The target was V-type ATP synthase subunit F from an unclassified member of Candidatus Altiarchaeales, and the binder was a minibinder of 91 residues.

Target sequence: MAKLYVIGDLLTIRGLELAGVKESYIANRADALQIFEEVLQKTGEEDIIAVGHSVFDEVKEKIKKADRIVVEIPDITGAGEDKTSALIKSAVGRDVGM

Starting binder sequence: MSKLIKKLLKTAKEFRKDKKARRKILYNIQKAIYKYAKAAAKGSKDSEKEAEKLLKIIKKLAKEFKKLSIKVEKKWKKLEKLAKKIKKAKQ

The structures discussed here were modelled and every effect on binding was computed from them, so each one is a prediction and not a measurement.

The first design carried the mutation Y36->I, on the first helix of the binder. It was less likely to bind, by the model, and the starting sequence remained the template. In the template, Y36 lay against L4, a hydrophobic residue on a strand of the target. The model did not place I36 reliably, so the replacement's own contacts could not be read. Isoleucine is also hydrophobic, but it is smaller than tyrosine and has neither the aromatic ring nor the hydroxyl group. The loss of one or both of these probably accounts for the result.

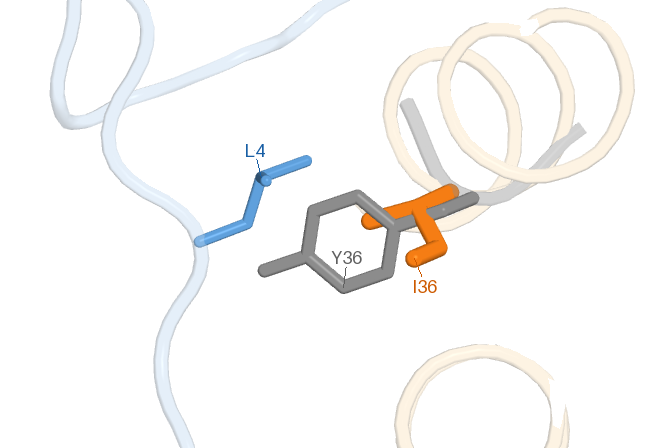
Close-up of Y36->I near L4 of the target, with the old side chain in gray, the new one in orange and the target residue in blue. Dashes in these pictures mark polar contacts in a single prediction; a bond that most other predictions lack is treated as absent in the text.

The next design changed the neighboring position on helix 1, A37->G. The mutation was computed to be favorable, and G37 was carried forward in the template. A37 had packed against A19 of the target. G37, with no side chain beyond a hydrogen, made only slight contact with A19, G20 and V21. Elsewhere, the side chain of the binder's K59 gained an H-bond to the backbone of E46. Glycine usually makes a helix less stable, so the gain is not an obvious one. A plausible reading is that the smaller residue relieved crowding where the helix passed close to this small-residue stretch of the target.

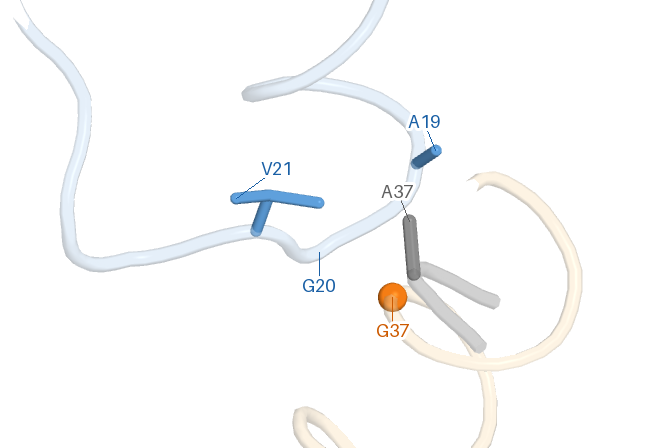
Close-up of A37->G near A19, G20 and V21 of the target.

On the second helix, L55->W was tried. The predicted effect was strongly negative, and the template was kept. L55 had packed on A2 and K3, near the start of the target chain. W55 was not modelled in any dependable position, so what it touched is unknown. Tryptophan is much larger than leucine, and the likeliest explanation is that the space beside A2 and K3 could not take the added bulk.

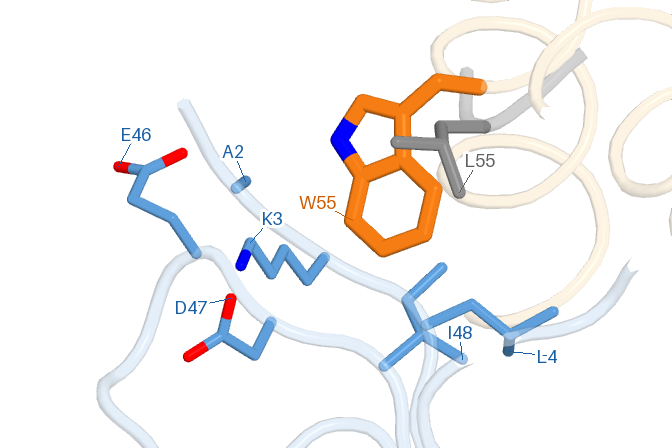
Close-up of L55->W near A2, K3, L4, E46, D47 and I48 of the target.

E80->I, also on helix 2, replaced a charged residue with a hydrophobic one. The design ranked level with the template, which was left as it was. E80 had made only marginal contact with L87 of the target, and I80 did no better. The binder's W76 meanwhile lost its packing on T84. A hydrophobic side chain might be expected to suit L87, but at this position it hardly reached its neighbor, which would explain why so little changed.

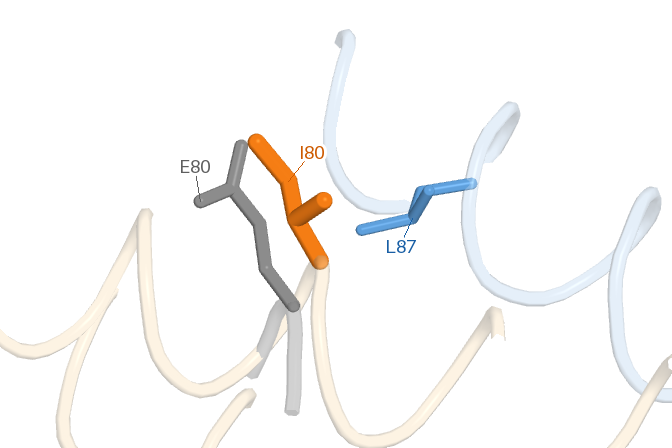
Close-up of E80->I near L87 of the target.

One position earlier on the same helix, L79->Y was computed to be unfavorable, and the template did not change. L79 had touched T84 and L87 only lightly. Y79 could not be placed with confidence, so its contacts with the target remained unclear. Tyrosine is larger than leucine and carries a polar hydroxyl group. Either property could have been poorly suited to the space near L87, and the model did not show which mattered.

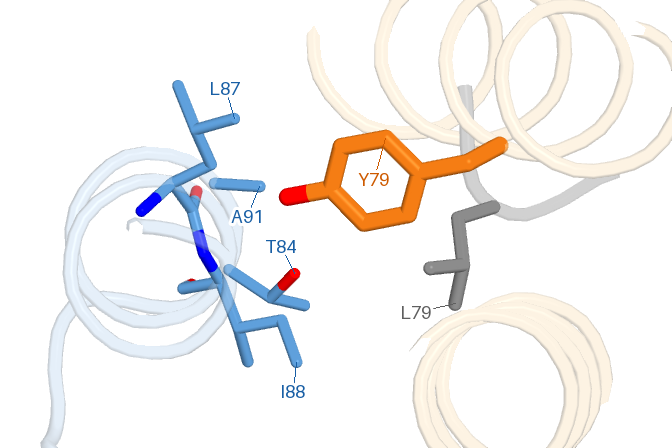
Close-up of L79->Y near T84, L87, I88 and A91 of the target.

Position 36 on helix 1 was then revisited with Y36->V. Predicted binding was again weaker than for the template, so Y36 stayed. In this template, the tyrosine packed on L4 and its side chain also formed an H-bond to the L4 backbone. V36, like I36 before it, had no trustworthy placement. Valine cannot form a side-chain H-bond and covers less surface than tyrosine. Two aliphatic replacements had now failed in the predictions, which suggests that a hydrophobic side chain alone was not enough beside L4.

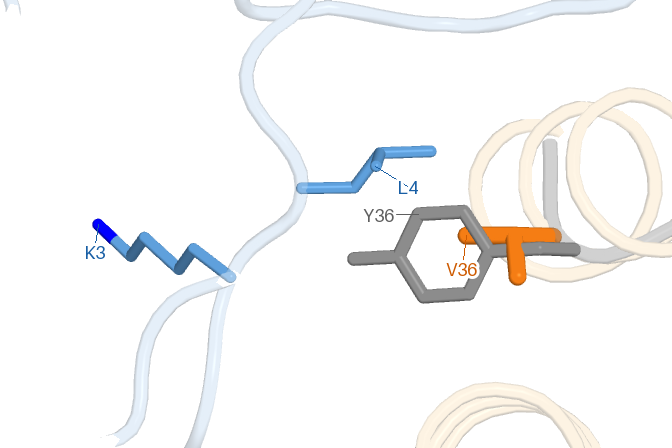
Close-up of Y36->V near K3 and L4 of the target.

L9->F enlarged a hydrophobic residue on helix 1. The model gave it no clear advantage or disadvantage, and L9 was retained. The leucine had packed on I88, a residue on a target helix. F9 kept that contact and added V96 and M98, near the end of the target chain. More hydrophobic contact would ordinarily be welcome, yet the prediction did not improve. The contacts do not explain why.

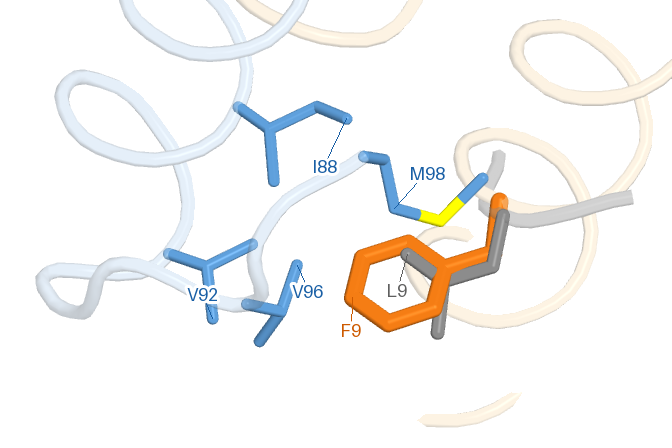
Close-up of L9->F near I88, V92, V96 and M98 of the target.

R16->K, on helix 1, exchanged one positively charged residue for another. The computed effect was about neutral, and the template kept its arginine. R16 had formed a salt bridge with D82 and an H-bond to S85 while packing on T84. K16 lost the salt bridge and the bond to S85, still packed on T84, and gained M98, both by packing and through a side-chain H-bond to its backbone. The new contacts may have offset the lost ones, as the positive charge was preserved.

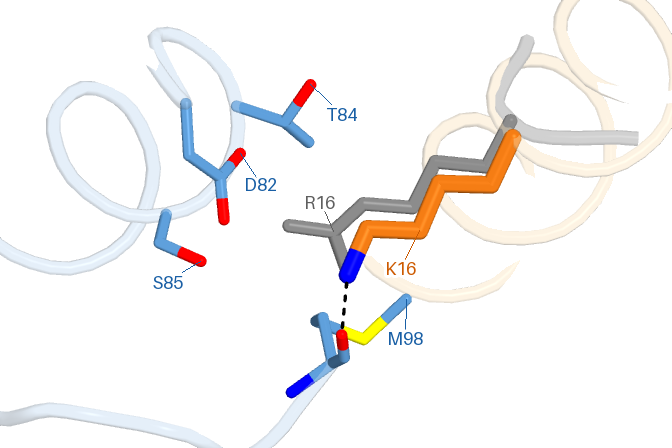
Close-up of R16->K near D82, T84, S85 and M98 of the target.

The following design carried K38->M, on helix 1. It ranked about the same as the template, and K38 was kept. Before and after the mutation, residue 38 was joined to A19 of the target by an H-bond between the two backbones. Such a bond does not depend on the side chain, which probably explains why replacing a charged residue with a hydrophobic one made so little difference.

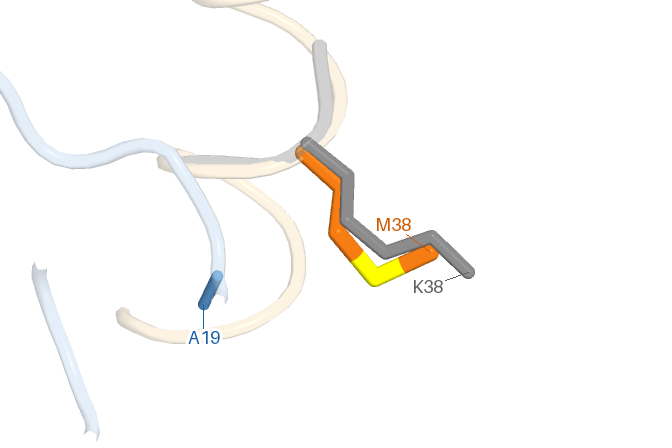
Close-up of K38->M near A19 of the target.

K59->R, on helix 2, was another exchange that preserved positive charge. By the model, this design was more likely to bind, and R59 entered the template alongside G37. Both side chains formed an H-bond to the backbone of E46 and packed on I48 and I69, so the direct contacts looked the same. At a distance, the binder's L9 gained packing on M98, and the R16 side chain gained an H-bond to the M98 backbone. Arginine has a larger charged group that can form more H-bonds, which may have helped, but the contacts at position 59 do not demonstrate it.

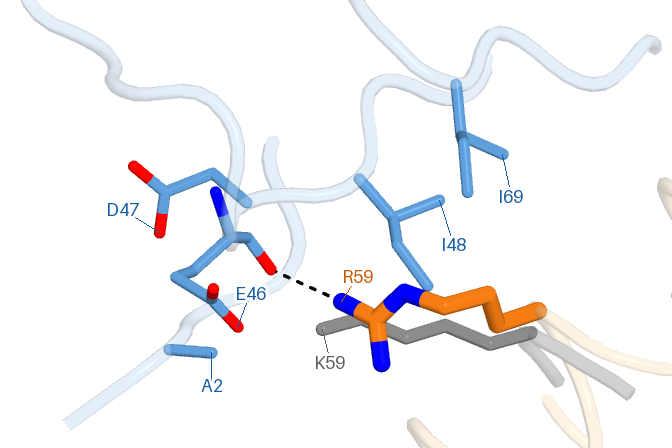
Close-up of K59->R near A2, E46, D47, I48 and I69 of the target.

L26->M, on helix 1, replaced one hydrophobic residue with another that is longer and more flexible. The predicted effect was close to nil, and L26 stayed in the template. The leucine had packed on P74. M26 reached E72 and I73 as well, while the binder's Y27 gained packing on P74 and F65 on E72. The longer side chain evidently touched more of the target, but in this template the wider contact brought no computed benefit, and the structure gave no clear reason.

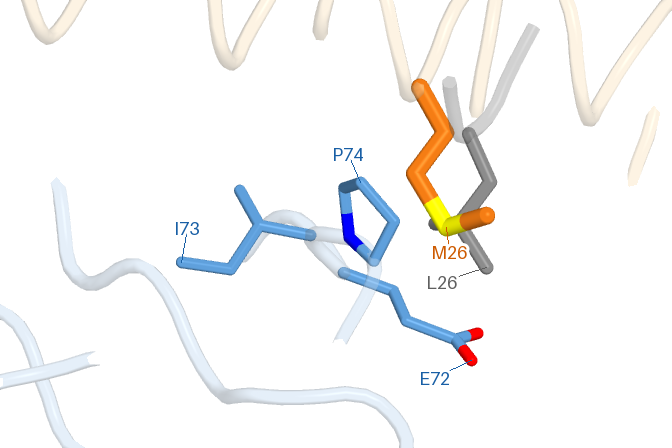
Close-up of L26->M near E72, I73 and P74 of the target.

Two helix 1 mutations were then made together, F15->R/K19->F. The pair ranked higher than the template, and both were carried forward. F15 had packed on T84, whereas R15 formed a salt bridge with D82 and an H-bond to T84. K19 had made no lasting contact with the target, whereas F19 packed on E81 and D82. Around them, the binder's R23 packed on A79 and its side chain formed an H-bond to the G80 backbone, and Y27 packed on P74. W76 lost its packing on T84. An arginine facing the acidic D82 makes sense as a pairing of opposite charges, but this design could not show how much either mutation contributed.

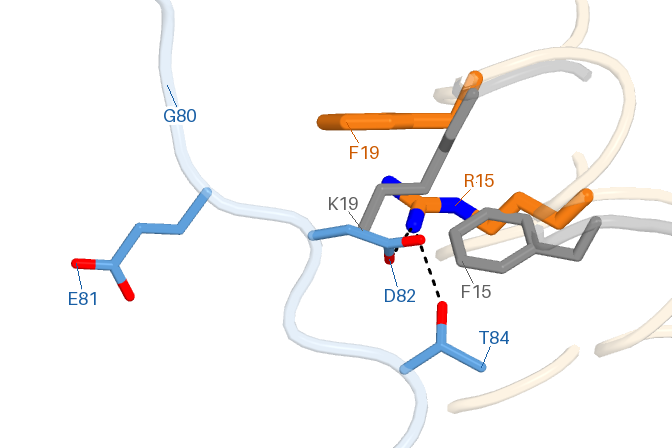
Close-up of F15->R/K19->F near G80, E81, D82 and T84 of the target.

F19->A tested one half of that pair by cutting the new side chain back while R15 stayed in place. Predicted binding was weaker, and F19 was kept. The phenylalanine had packed on E81 and D82, but A19 of the binder had no lasting contact with the target. The change also reached its neighbors. R15 lost its salt bridge with D82 and came close to K83, which has the same charge, and R23 lost both its packing on A79 and its H-bond to the G80 backbone. W76 regained T84. The large aromatic side chain therefore appeared to matter at position 19, perhaps partly by helping to hold the surrounding contacts in place.

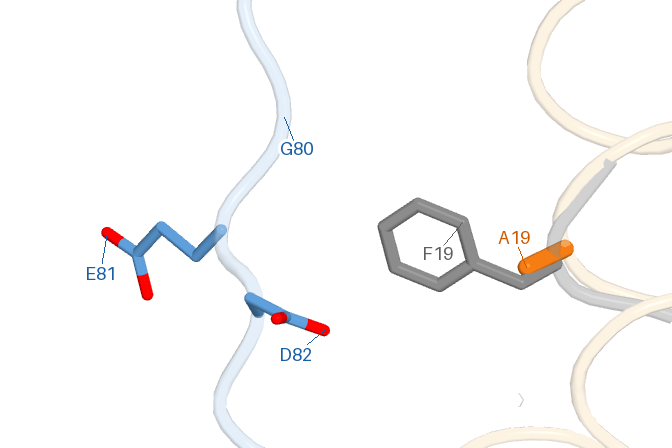
Close-up of F19->A near G80, E81 and D82 of the target.

L26->M was tried again, now in a template that contained R15, F19 and R59. This time the mutation was computed to be highly favorable, and M26 was carried forward. L26 had packed on I73 and P74. M26 packed on both and also on E72 and A79. In addition, the binder's Y27 gained A79, I29 gained I73, and the Q30 side chain formed an H-bond to the P74 backbone, while R59 lost its packing on E46. The same mutation had been neutral earlier, so its benefit seems to have depended on its surroundings. Contact with A79, absent the first time, may be part of the difference.

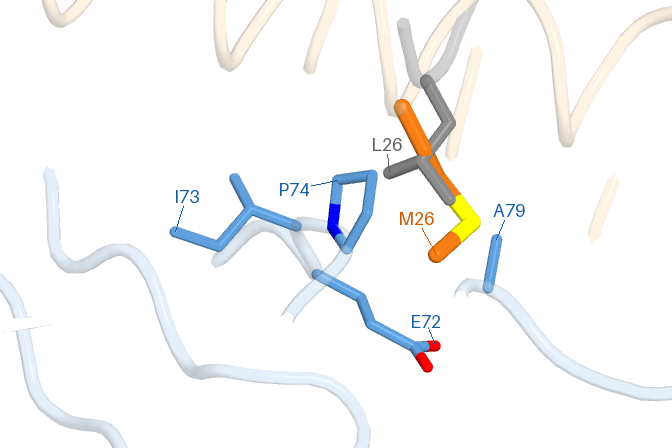
Close-up of L26->M near E72, I73, P74 and A79 of the target.

K84->A, on helix 2, removed a long charged side chain. The design was predicted to bind about as well as the template, which was not altered. Neither K84 nor A84 had a lasting contact with the target. With nothing gained or lost at the interface, a neutral result was to be expected.

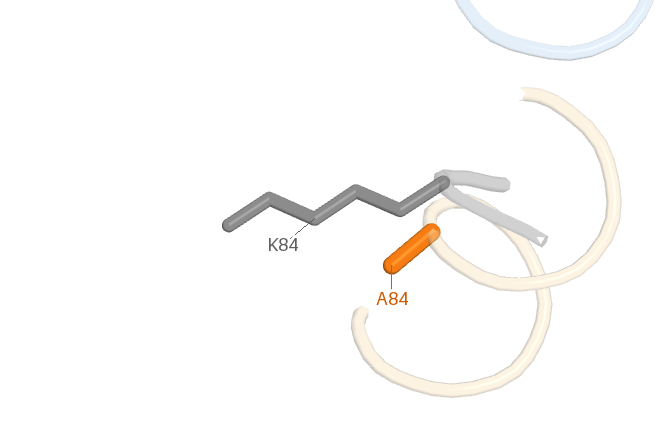
Close-up of K84->A, where no target residue is close enough to be drawn.

A12->G took away a small side chain on helix 1. Its computed effect was negligible, and A12 stayed. The alanine had packed on I88, while G12 only grazed T84 and I88. The binder's F19 gained G80, but L9 lost its packing on I88, R16 its H-bond to S85 and K87 its packing on S90. Several losses might suggest a poorer design, yet the prediction barely moved, and the contacts do not settle why. Unlike A37->G, this removal of a methyl group brought no predicted gain.

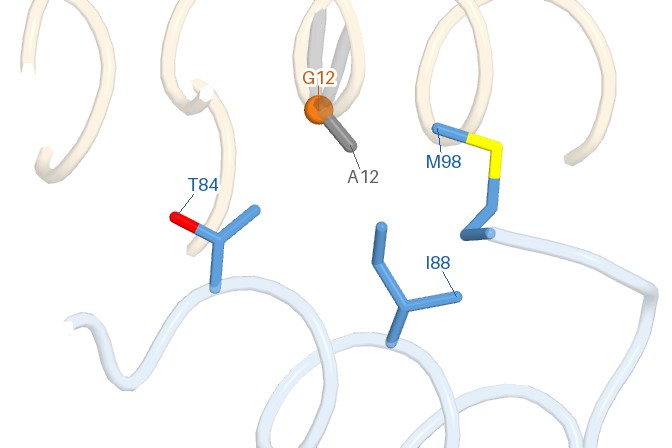
Close-up of A12->G near T84, I88 and M98 of the target.

The next design joined Q30->R on helix 1 with E52->K on helix 2. Together they left the ranking essentially where it was, and neither was adopted. R30 reproduced what Q30 had done, packing on P74 and forming a side-chain H-bond to its backbone. E52 had only brushed M1, whereas K52 packed on it. The binder's L55 lost its packing on K3. The unchanged contacts at position 30 fit a neutral result, although the two mutations were not tested apart and small opposing effects could have been hidden.

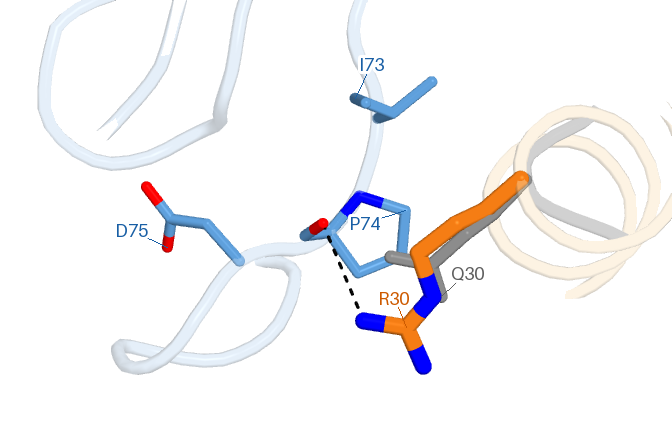
Close-up of Q30->R near I73, P74 and D75 of the target.

F65->Q, on helix 2, replaced an aromatic residue with a polar one. It was computed to be favorable, and Q65 joined the template. F65 had packed on F56, V71 and E72. Q65 gave up the first two, kept E72, and formed a side-chain H-bond to the E72 backbone. Nearby, the binder's R22 gained a salt bridge with E72, while L55 lost its packing on K3. Phenylalanine cannot form a side-chain H-bond, so a polar residue probably suited the surroundings of E72 better, even at the cost of hydrophobic contact.

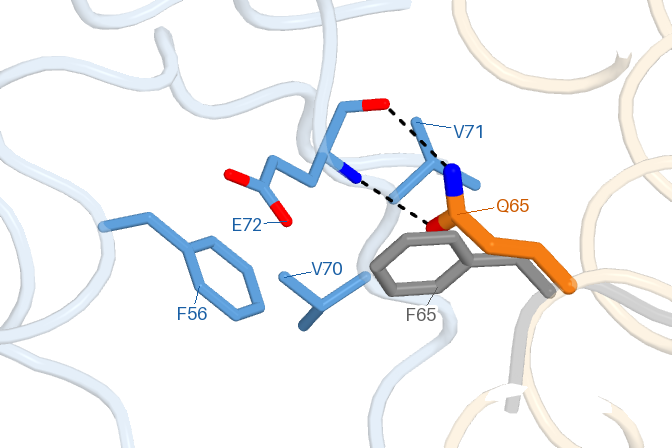
Close-up of F65->Q near F56, V70, V71 and E72 of the target.

R16->K was then tested again in the updated template. As before, the model found little to separate the two residues, and R16 was retained. In this template the arginine formed an H-bond to S85. K16 kept that bond, packed on T84 and M98, and added a side-chain H-bond to the M98 backbone. These extra contacts brought no predicted gain. Across both tests, either positively charged residue appeared acceptable here.

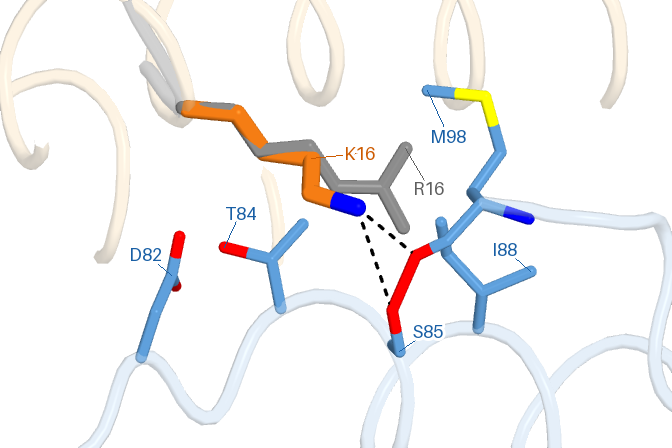
Close-up of R16->K near D82, T84, S85, I88 and M98 of the target.

The best design overall was therefore the template that contained F65->Q. Relative to the starting sequence it carried F15->R, K19->F, L26->M, A37->G, K59->R and F65->Q, and it was predicted to bind far more strongly than the start.

Final binder sequence: MSKLIKKLLKTAKERRKDFKARRKIMYNIQKAIYKYGKAAAKGSKDSEKEAEKLLKIIRKLAKEQKKLSIKVEKKWKKLEKLAKKIKKAKQ

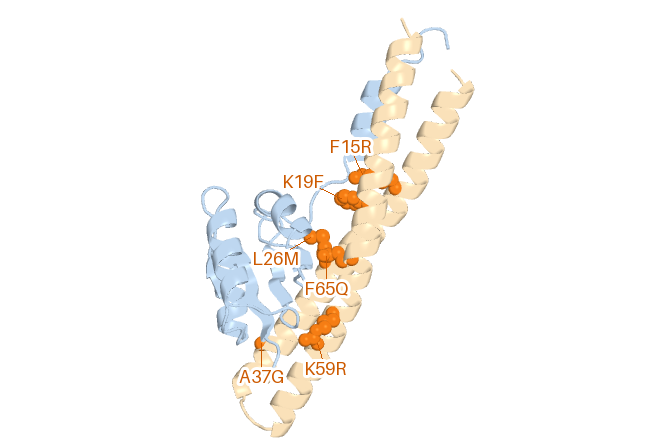
The whole final complex, with the target in pale blue, the binder in pale orange and the side chains that differ from the start shown as orange spheres.

Taken together, the predictions favored a binder that matched three kinds of surface on this target. The first was hydrophobic. In the final model, I5, L8, L9 and A12 of the binder covered I88 and V92, W76, L79 and A83 lay along L87, and I33, L55 and I58 met L4, A2, I48 and I73. Size mattered at some of these positions. Leucine was preferred to tryptophan at 55, by a large margin, and to tyrosine at 79, while phenylalanine at 9 offered no advantage over leucine. Beside L4, position 36 called for tyrosine, which combined an aromatic ring with an H-bond to the backbone, and both isoleucine and valine were predicted to be worse.

The second surface ran from E72 to D82, where the predictions favored a mixture of polar, charged and hydrophobic side chains. Glutamine was better than phenylalanine at 65, beside E72. Phenylalanine was better than alanine at 19, beside E81 and D82. Arginine at 15 could pair with D82, but its own contribution was never separated from that of F19. Methionine at 26 was strongly favored only in the later template, so it should be judged together with its neighbors.

The third surface was the tight approach near A19, G20 and V21, where glycine was preferred to alanine at 37. That lesson did not extend to position 12, where glycine brought no gain. At 59, beside E46, I48 and I69, arginine was favored over lysine, for reasons the contacts left open.

The predictions advise against oversized side chains at 55 and 79, small aliphatic ones at 36, and the loss of the aromatic ring at 19. They also suggest expecting little from the single changes tried at 16, 38, 80 and 84, where the alternatives ranked alike.